# Mutating a nanobody against a nucleotidyl transferase domain protein

The target was a polymerase nucleotidyl transferase domain-containing protein from Pseudomonadota.

Target sequence: MKPSLLLQSRKKEILAVFGKYPLICNPRVFGSVSRGDDTENSDIDLLVDAKTGTTLLDLGGLQEELQKLLGIKVDLLTPDDISAHFRDKVLTEAVAL

Starting nanobody, numbered sequentially along the chain: QVQLVESGGGLVQAGGSLRLSCAASGAISRFAEMTWFRQAPGKEREFVAAVMISLGYTTYLPSVKGRFTISRDNAKNTVYLQMSSLKPEDTAVYYCGGSRRGSRGDDDSPDYWGQGTQVTVSS

Modelled complex:
Amino acid sequence: MKPSLLLQSRKKEILAVFGKYPLICNPRVFGSVSRGDDTENSDIDLLVDAKTGTTLLDLGGLQEELQKLLGIKVDLLTPDDISAHFRDKVLTEAVAL
Amino acid sequence: QVQLVESGGGLVQAGGSLRLSCAASGAISRFAEMTWFRQAPGKEREFVAAVMISLGYTTYLPSVKGRFTISRDNAKNTVYLQMSSLKPEDTAVYYCGGSRRGSRGDDDSPDYWGQGTQVTVSS
Repeated sequence: MKPSLLLQSRKKEILAVFGKYPLICNPRVFGSVSRGDDTENSDIDLLVDAKTGTTLLDLGGLQEELQKLLGIKVDLLTPDDISAHFRDKVLTEAVAL
Repeated sequence: QVQLVESGGGLVQAGGSLRLSCAASGAISRFAEMTWFRQAPGKEREFVAAVMISLGYTTYLPSVKGRFTISRDNAKNTVYLQMSSLKPEDTAVYYCGGSRRGSRGDDDSPDYWGQGTQVTVSS
């Protein structure tokens, strides 16, 4: 199943997982899913905002839980994880879940 | 330890084309991005182009956009800079740089640099 269809069909479950991490918000997709050219082999690229106090354990835990839920590799990034060369392009391309 | 080696520079007339290559001694999939910079004598080093290795996003210095194309070949561990419609102001030493994944910080400078290749555009 394409990641784009999976995200759409399991949206409520995904949002419930995000609810466990109150300092992590504003989930968006970018990459092939946001462009509409994803395939069954595509990863899911997610962009989130992390409030002050968010730890690497929080981000890693959320990423792991989403991968377990969806059965697809999930790359979870914050804007600060993206180099300045590409940050604006990724932010412009990203689409809200 | 990764080494980067640029090649493909030379002398070319204005309006001409060159293709620069940056060969890495190891897998370029280890990098988050690879970048071309240039430096003319007596001037500051200037960003030219970058490619996000995992996703293929590209960005360019505005003055070269539409004339230069950065690309990657993961199988050959090589990044290219296709340069066309060259102008005398493009004359510089061109450097390839690589930035590793997981480098947390506010520094946009590459972690690894090549030795550079000279491009000279005559009028």

All structures and binding effects described here were computed by a prediction model, and none was measured in a lab.

## In and around CDR2

The first candidate combined T59L in CDR2 with R104A in CDR3, and predicted affinity stayed about level. The new leucine rested on the target's H85 and F86, as threonine had, while R104 had only grazed the target's L56 and D81, leaving alanine little to lose. Elsewhere, nanobody D108 picked up the target's A84, and nanobody Y57 stopped packing on the target's E93. The starting design remained the template, meaning the best design so far and the base for the next candidate.

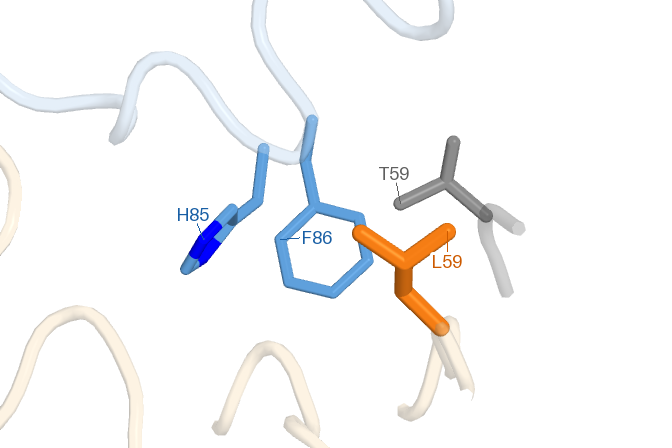
T59L beside the target's H85 and F86, with the old side chain in gray, the new one in orange and target residues in blue. Throughout, dashed lines are the polar contacts of just the one model drawn; a bond that most other predictions lack is treated as absent in the text.

V51I with L55P, both in CDR2, was predicted to improve binding. Position 51 only brushed the target's F86 with either side chain. Leucine 55 had lain against the target's F30 and D45, whereas proline lay against F30 and G31. Nearby, nanobody M52 gained packing on the target's F30 and I82, and nanobody S54 formed a hydrogen bond to the target's D45. Proline restricts the backbone and may have held the loop in a useful shape, though the credit could not be divided. Both mutations entered the template.

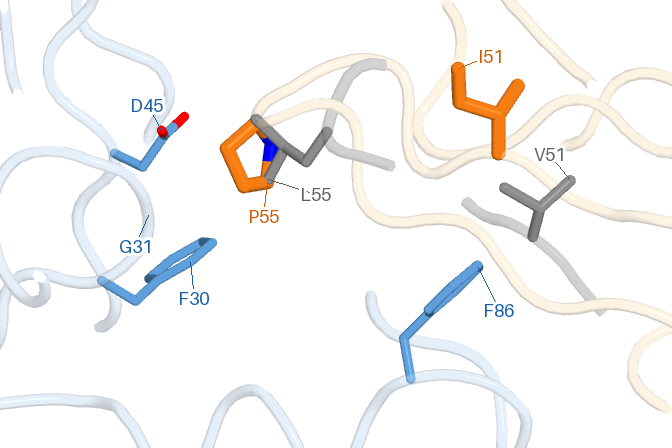
L55P and V51I with the target's F30, G31, D45 and F86.

Next came A50F with T59Q, which was expected to hurt badly. The model could no longer place the nanobody reliably. Both original residues had sat against the target's F86, and T59 also touched H85. A phenyl ring may have been too large for the space alanine occupied, or glutamine a poor partner for those rings.

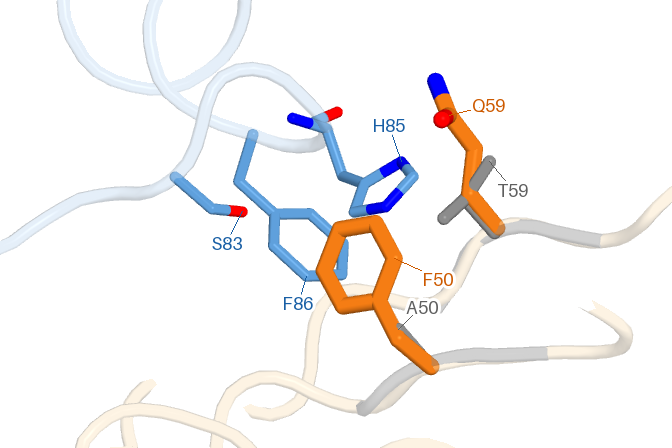
T59Q and A50F, laid onto the template's pose, near the target's S83, H85 and F86.

With A50V alone, predicted affinity rose sharply. Alanine had reached only the target's F86 in this template, while valine packed on both H85 and F86. Nanobody Y57 also gained a hydrogen bond to the target's R35, although it and T59 gave up some packing. Valine's two extra methyl groups probably filled a small gap against the rings without crowding them. V50 was carried forward.

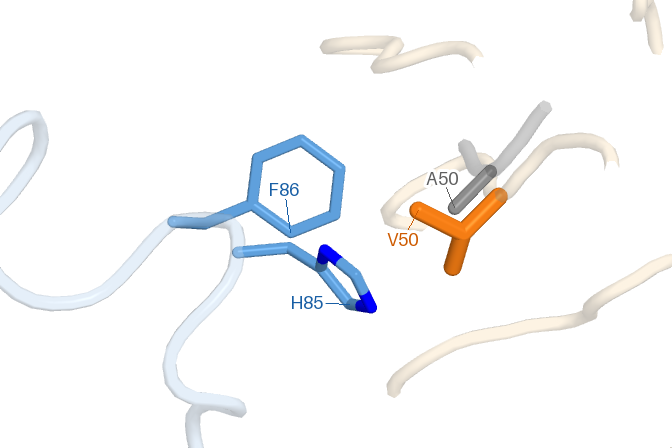
A50V next to the target's H85 and F86.

P55L together with Y57N was predicted to impair binding severely, and no dependable complex emerged. Proline had covered the target's F30 and G31. Tyrosine had packed on the target's F86, K89 and E93 and hydrogen-bonded to R35 and E93, a span that the short asparagine could hardly cover. Since the starting design had docked with leucine at 55, Y57N was the likelier cause, but it was not tested alone.

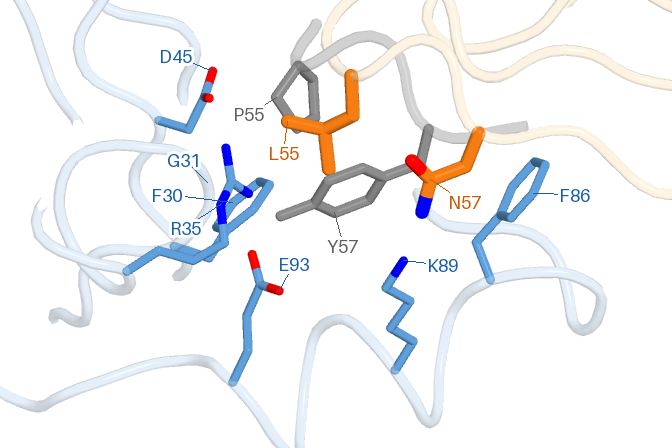
Y57N and P55L with the target's F30, G31, R35, F86, K89 and E93.

S54N, also in CDR2, made predicted affinity fall steeply. Serine had hydrogen-bonded to the target's D45 and D75 and fitted closely against D75. Asparagine kept only the bond to D75, and over in CDR3, D108 lost its hold on the target's S83 and A84. A small hydroxyl seemed to fit between the two carboxylates in a way the longer amide could not.

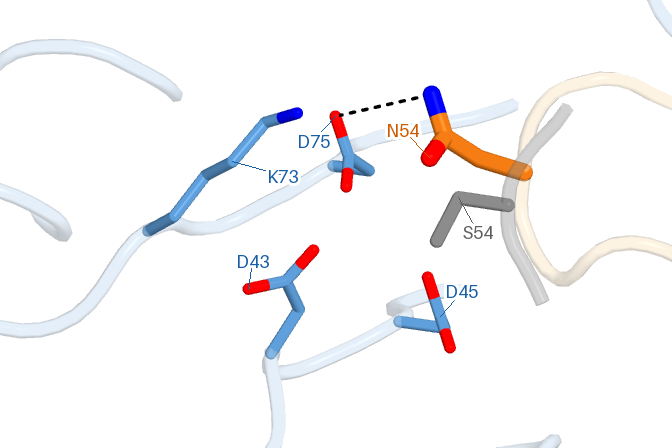
S54N among the target's D43, D45, K73 and D75.

## Polar side chains across the three CDRs

The CDR3 mutation R104D was expected to hurt considerably. Direct contacts did not explain this, because arginine had merely skimmed the target's T54 and aspartate made no lasting contact. The losses lay elsewhere: nanobody E33 and D108 stopped packing on the target's S83, and D108 lost its bond to the A84 backbone. Alanine at 104 had been tolerated in an earlier pair, so the added negative charge may have been the problem, in a loop already carrying D106, D107 and D108.

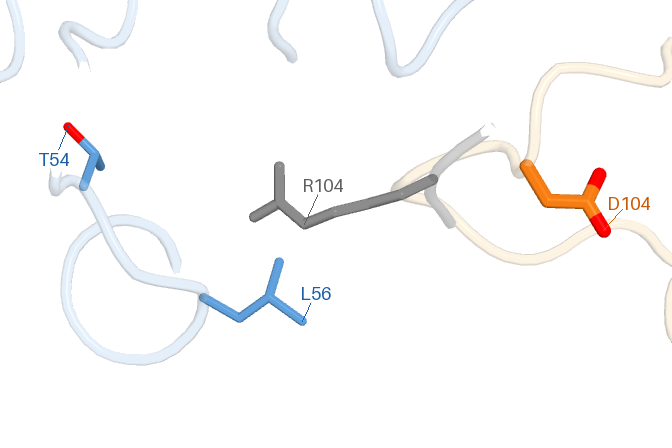
R104D near the target's T54 and L56.

When Y57F removed a hydroxyl from CDR2, predicted affinity fell. The ring still packed on the target's F86 and K89 and now touched V90, but the hydrogen bonds to R35 and E93 were gone. A new bond from nanobody R101 to the target's Q63 evidently did not compensate. This comparison suggested that the site used both parts of tyrosine, the ring for packing and the hydroxyl for its charged neighbors.

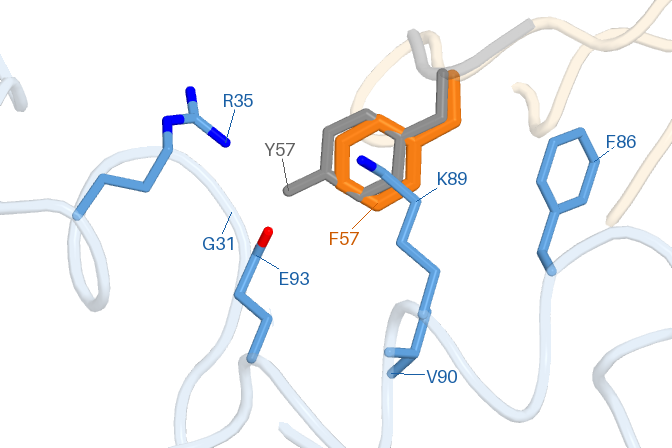
Y57F with the target's R35, F86, K89, V90 and E93.

Reversing a CDR1 charge with E33R was predicted to impair binding greatly. Glutamate had hydrogen-bonded to both the side chain and backbone of the target's S83 and packed on S83 and F86. Arginine bonded instead to the backbone of the target's D80 and D81, and the nanobody shifted. Some new contacts formed, but V50 came away from the target's H85 and F86, and M52 from its F30. The longer side chain apparently found its new partners at the expense of the hydrophobic center.

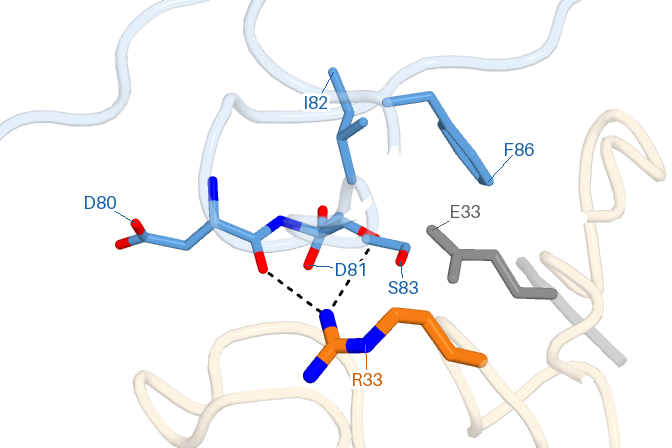
E33R beside the target's D80, D81, S83 and F86.

## CDR3 and the flanking loops

G102Y and G105S, both in CDR3, were expected to help. Glycine 102 had offered just a backbone hydrogen bond to the target's D81. Tyrosine kept it, packed on the target's L56, L59 and D81, and added a hydrogen bond to the L76 backbone. Nanobody R101 also bonded to the target's Q63, and D108 formed a salt bridge with its R87. Position 105 had no stable contact before or after, so covering the leucine patch with a ring was the more plausible source of the gain. Both mutations joined the template.

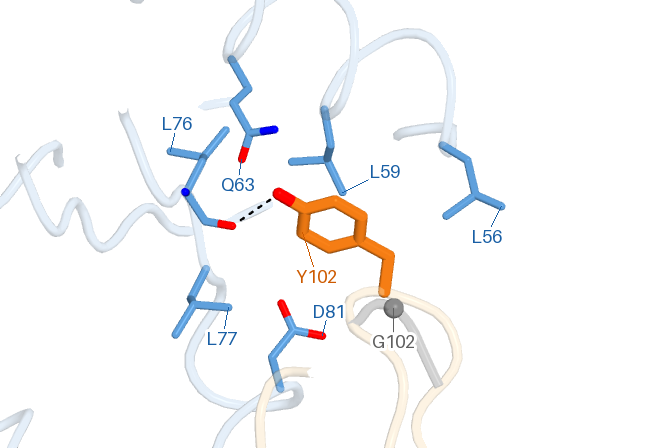
G102Y with the target's L56, L59, Q63, L76 and D81.

For I51V with P55E, predicted affinity dropped heavily, and the docking became uncertain. Isoleucine had scarcely met the target's F86, and valine had been present at the start. Proline, however, had packed on the target's F30, G31 and D45. Glutamate there would have loosened the backbone and brought a negative charge close to D45, making it the stronger suspect.

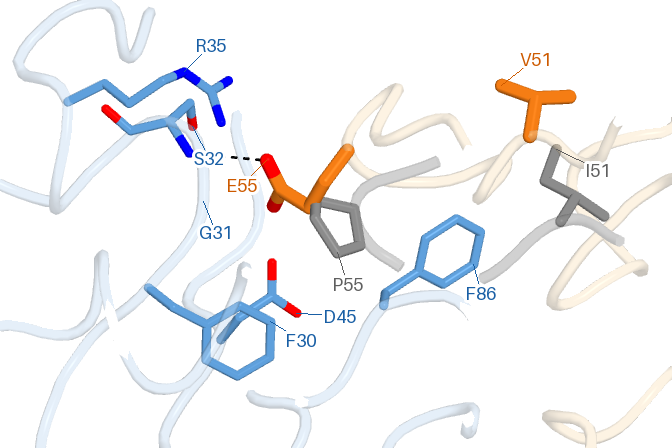
P55E and I51V with the target's F30, G31, D45 and F86.

S29T in CDR1 left predicted binding essentially unchanged. The added methyl turned a glancing touch on the target's K73 into real packing, but this contact at the rim seemed to count for little. The template kept serine.

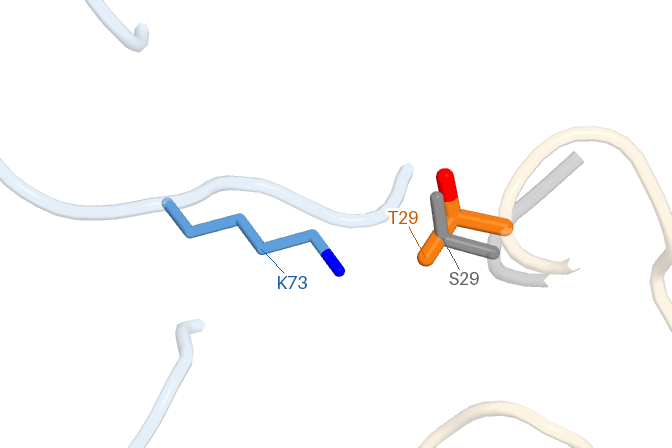
S29T next to the target's K73.

Pairing E33L with Y102I was expected to hurt a great deal, and the model found no convincing way to dock the result. Leucine could not reproduce glutamate's hydrogen bonds to the target's S83. Isoleucine lacked both the ring that had covered the target's L56 and L59 and the hydroxyl to bond with L76. Either loss could have been responsible.

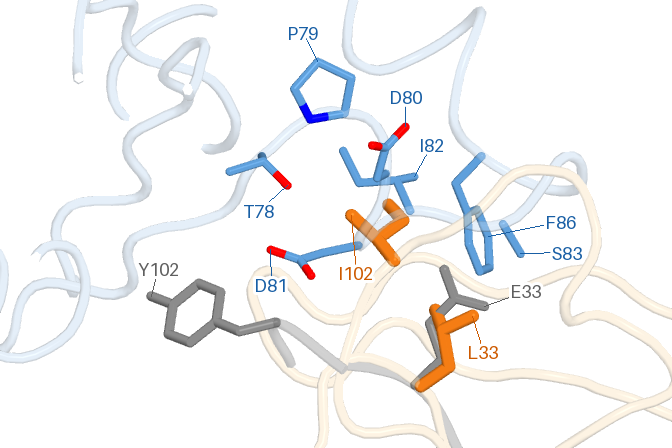
Y102I and E33L, laid onto the template's pose, along the target's T78 to S83 and F86.

Y57I with Y102H was predicted to impair binding drastically, again without a trustworthy placement. Isoleucine had no polar group for the target's R35 and E93. Histidine kept a ring at 102, but a smaller and more polar one, presumably less suited to the target's L56 and L59. Their separate costs remained unknown.

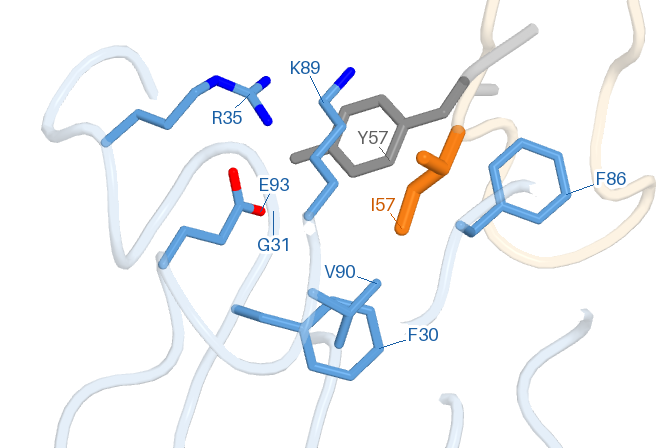
Y57I with the target's R35, F86, K89, V90 and E93.

## The CDR3 and CDR2 contact patches

With the conservative CDR3 mutation R101K, predicted affinity rose. Lysine did what arginine had done, forming a salt bridge with the target's D75, hydrogen-bonding to Q63 and packing on L77. The visible gain came next door, where nanobody Y102 also bonded to Q63. The smaller charged tip may have left room for that, although the contacts explained the improvement only partly. K101 became part of the template.

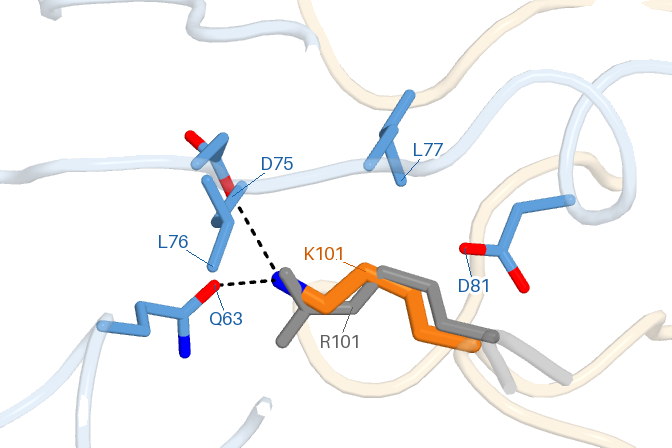
R101K with the target's Q63, D75, L76 and L77.

Y57D combined with Y102A was expected to hurt severely. Aspartate still touched the target's F86 and made a salt bridge with K89, but it lost tyrosine's hydrogen bonds and sat near the like-charged E93. Alanine retained only packing on the target's L56 and the backbone bond to D81. Nanobody K101 also let go of the target's Q63. One new salt bridge was apparently a poor trade for two large aromatic side chains.

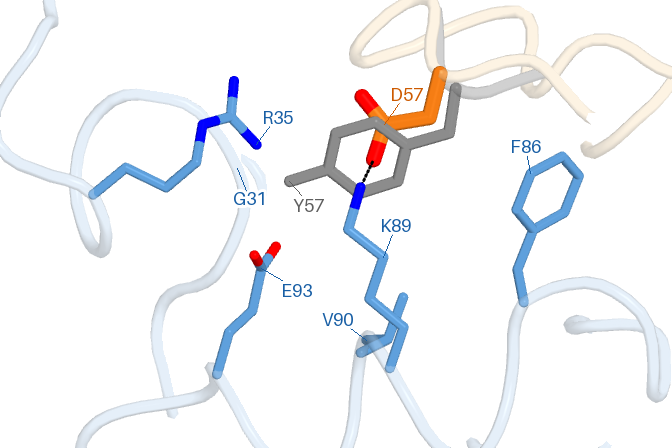
Y57D with the target's R35, F86, K89, V90 and E93.

Y102L on its own was predicted to impair binding. Leucine preserved the packing on the target's L56 and L59 and the backbone bond to D81. It lost the hydrogen bonds to Q63 and L76 and the packing on L76 and D81, while nanobody K101 again lost Q63. Hydrophobic bulk therefore seemed to do only part of tyrosine's job.

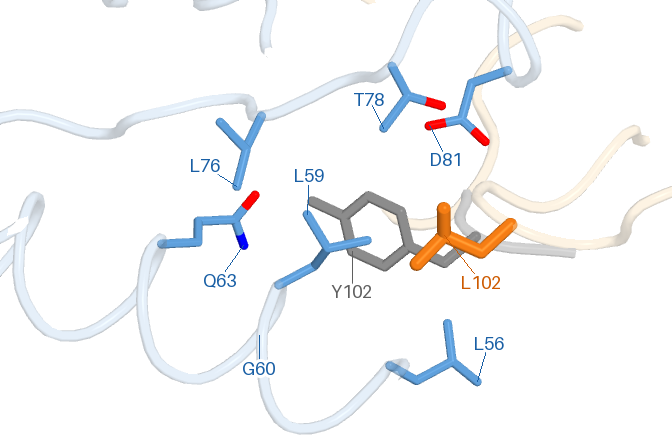
Y102L with the target's L56, L59, Q63, L76 and D81.

Under Y57D with Y102G, predicted affinity fell. Aspartate again touched the target's F86 and paired with K89, and glycine kept only the backbone bond to the target's D81. The drop was milder than with alanine at 102, even though glycine made less contact. Here K101 kept its bond to the target's Q63 and no close repulsion with E93 appeared, which may have softened the loss.

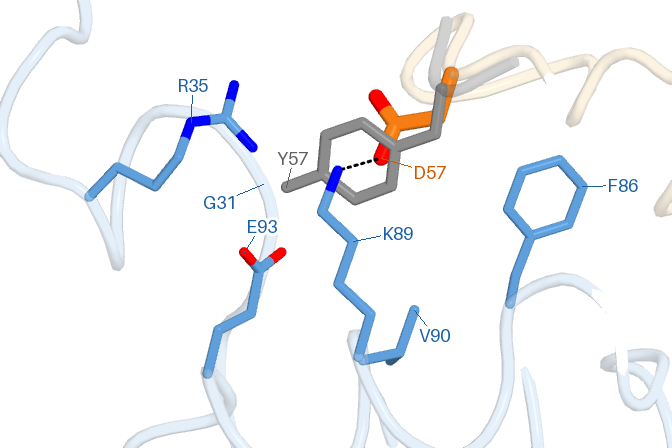
Y57D near the target's R35, F86, K89 and E93.

P55R with Y57I was predicted to impair binding profoundly, leaving the complex poorly defined. Arginine might look like a partner for the target's D45, but it replaced a compact ring fitted against F30 and G31. Isoleucine again removed the tyrosine that linked the target's R35 and E93. Neither mutation was isolated, and the template stayed as it was.

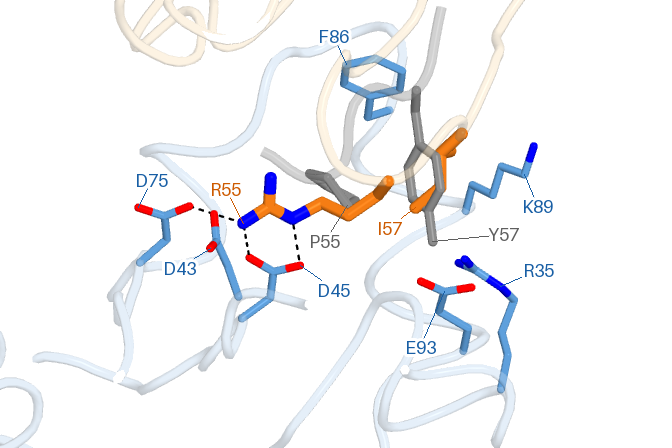
Y57I and P55R with the target's R35, D45, F86, K89 and E93.

## What the predictions favored at this interface

The best design was the template carrying A50V, V51I, L55P, R101K, G102Y and G105S. Its predicted affinity was far above the start's, and its interface was modelled with confidence.

Final sequence: QVQLVESGGGLVQAGGSLRLSCAASGAISRFAEMTWFRQAPGKEREFVAVIMISPGYTTYLPSVKGRFTISRDNAKNTVYLQMSSLKPEDTAVYYCGGSRKYSRSDDDSPDYWGQGTQVTVSS

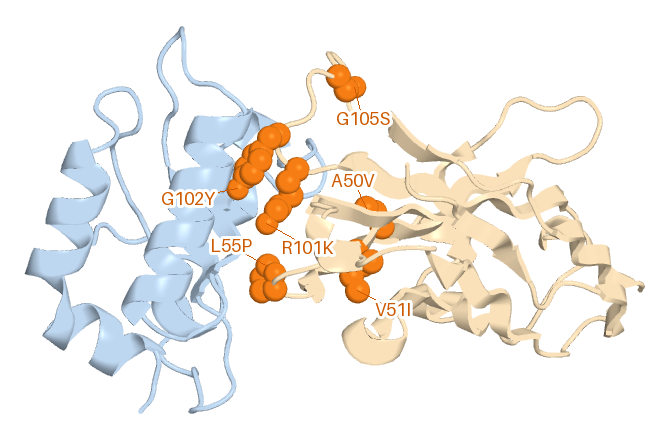
The final complex, with the target in pale blue, the nanobody in pale orange and the side chains that differ from the start as orange spheres.

The predictions favored a closely fitted hydrophobic center around the target's H85, F86 and F30, supplied by nanobody F47, V50, M52, P55 and T59. Valine was a good size at 50, and compact proline was in every leading design once introduced at 55. Tyrosine was preferred on both sides of this center, at 57 against the target's R35, K89 and E93, and at 102 against its L56, L59, Q63 and L76. Both sites appeared to want a ring together with a hydroxyl.

The favored polar contacts were just as specific: glutamate at 33 for the target's S83, a small serine at 54 beside its D45 and D75, and lysine at 101 for its D75 and Q63. Nanobody D108 added contacts with the target's S83, A84 and R87, while the substitution at 29 made little difference.

The predictions argued against replacing either tyrosine, enlarging S54, putting arginine at 33 or placing an acid at 104. Phenylalanine at 50 and charged residues at 55 also looked risky, though those were only seen alongside a second mutation.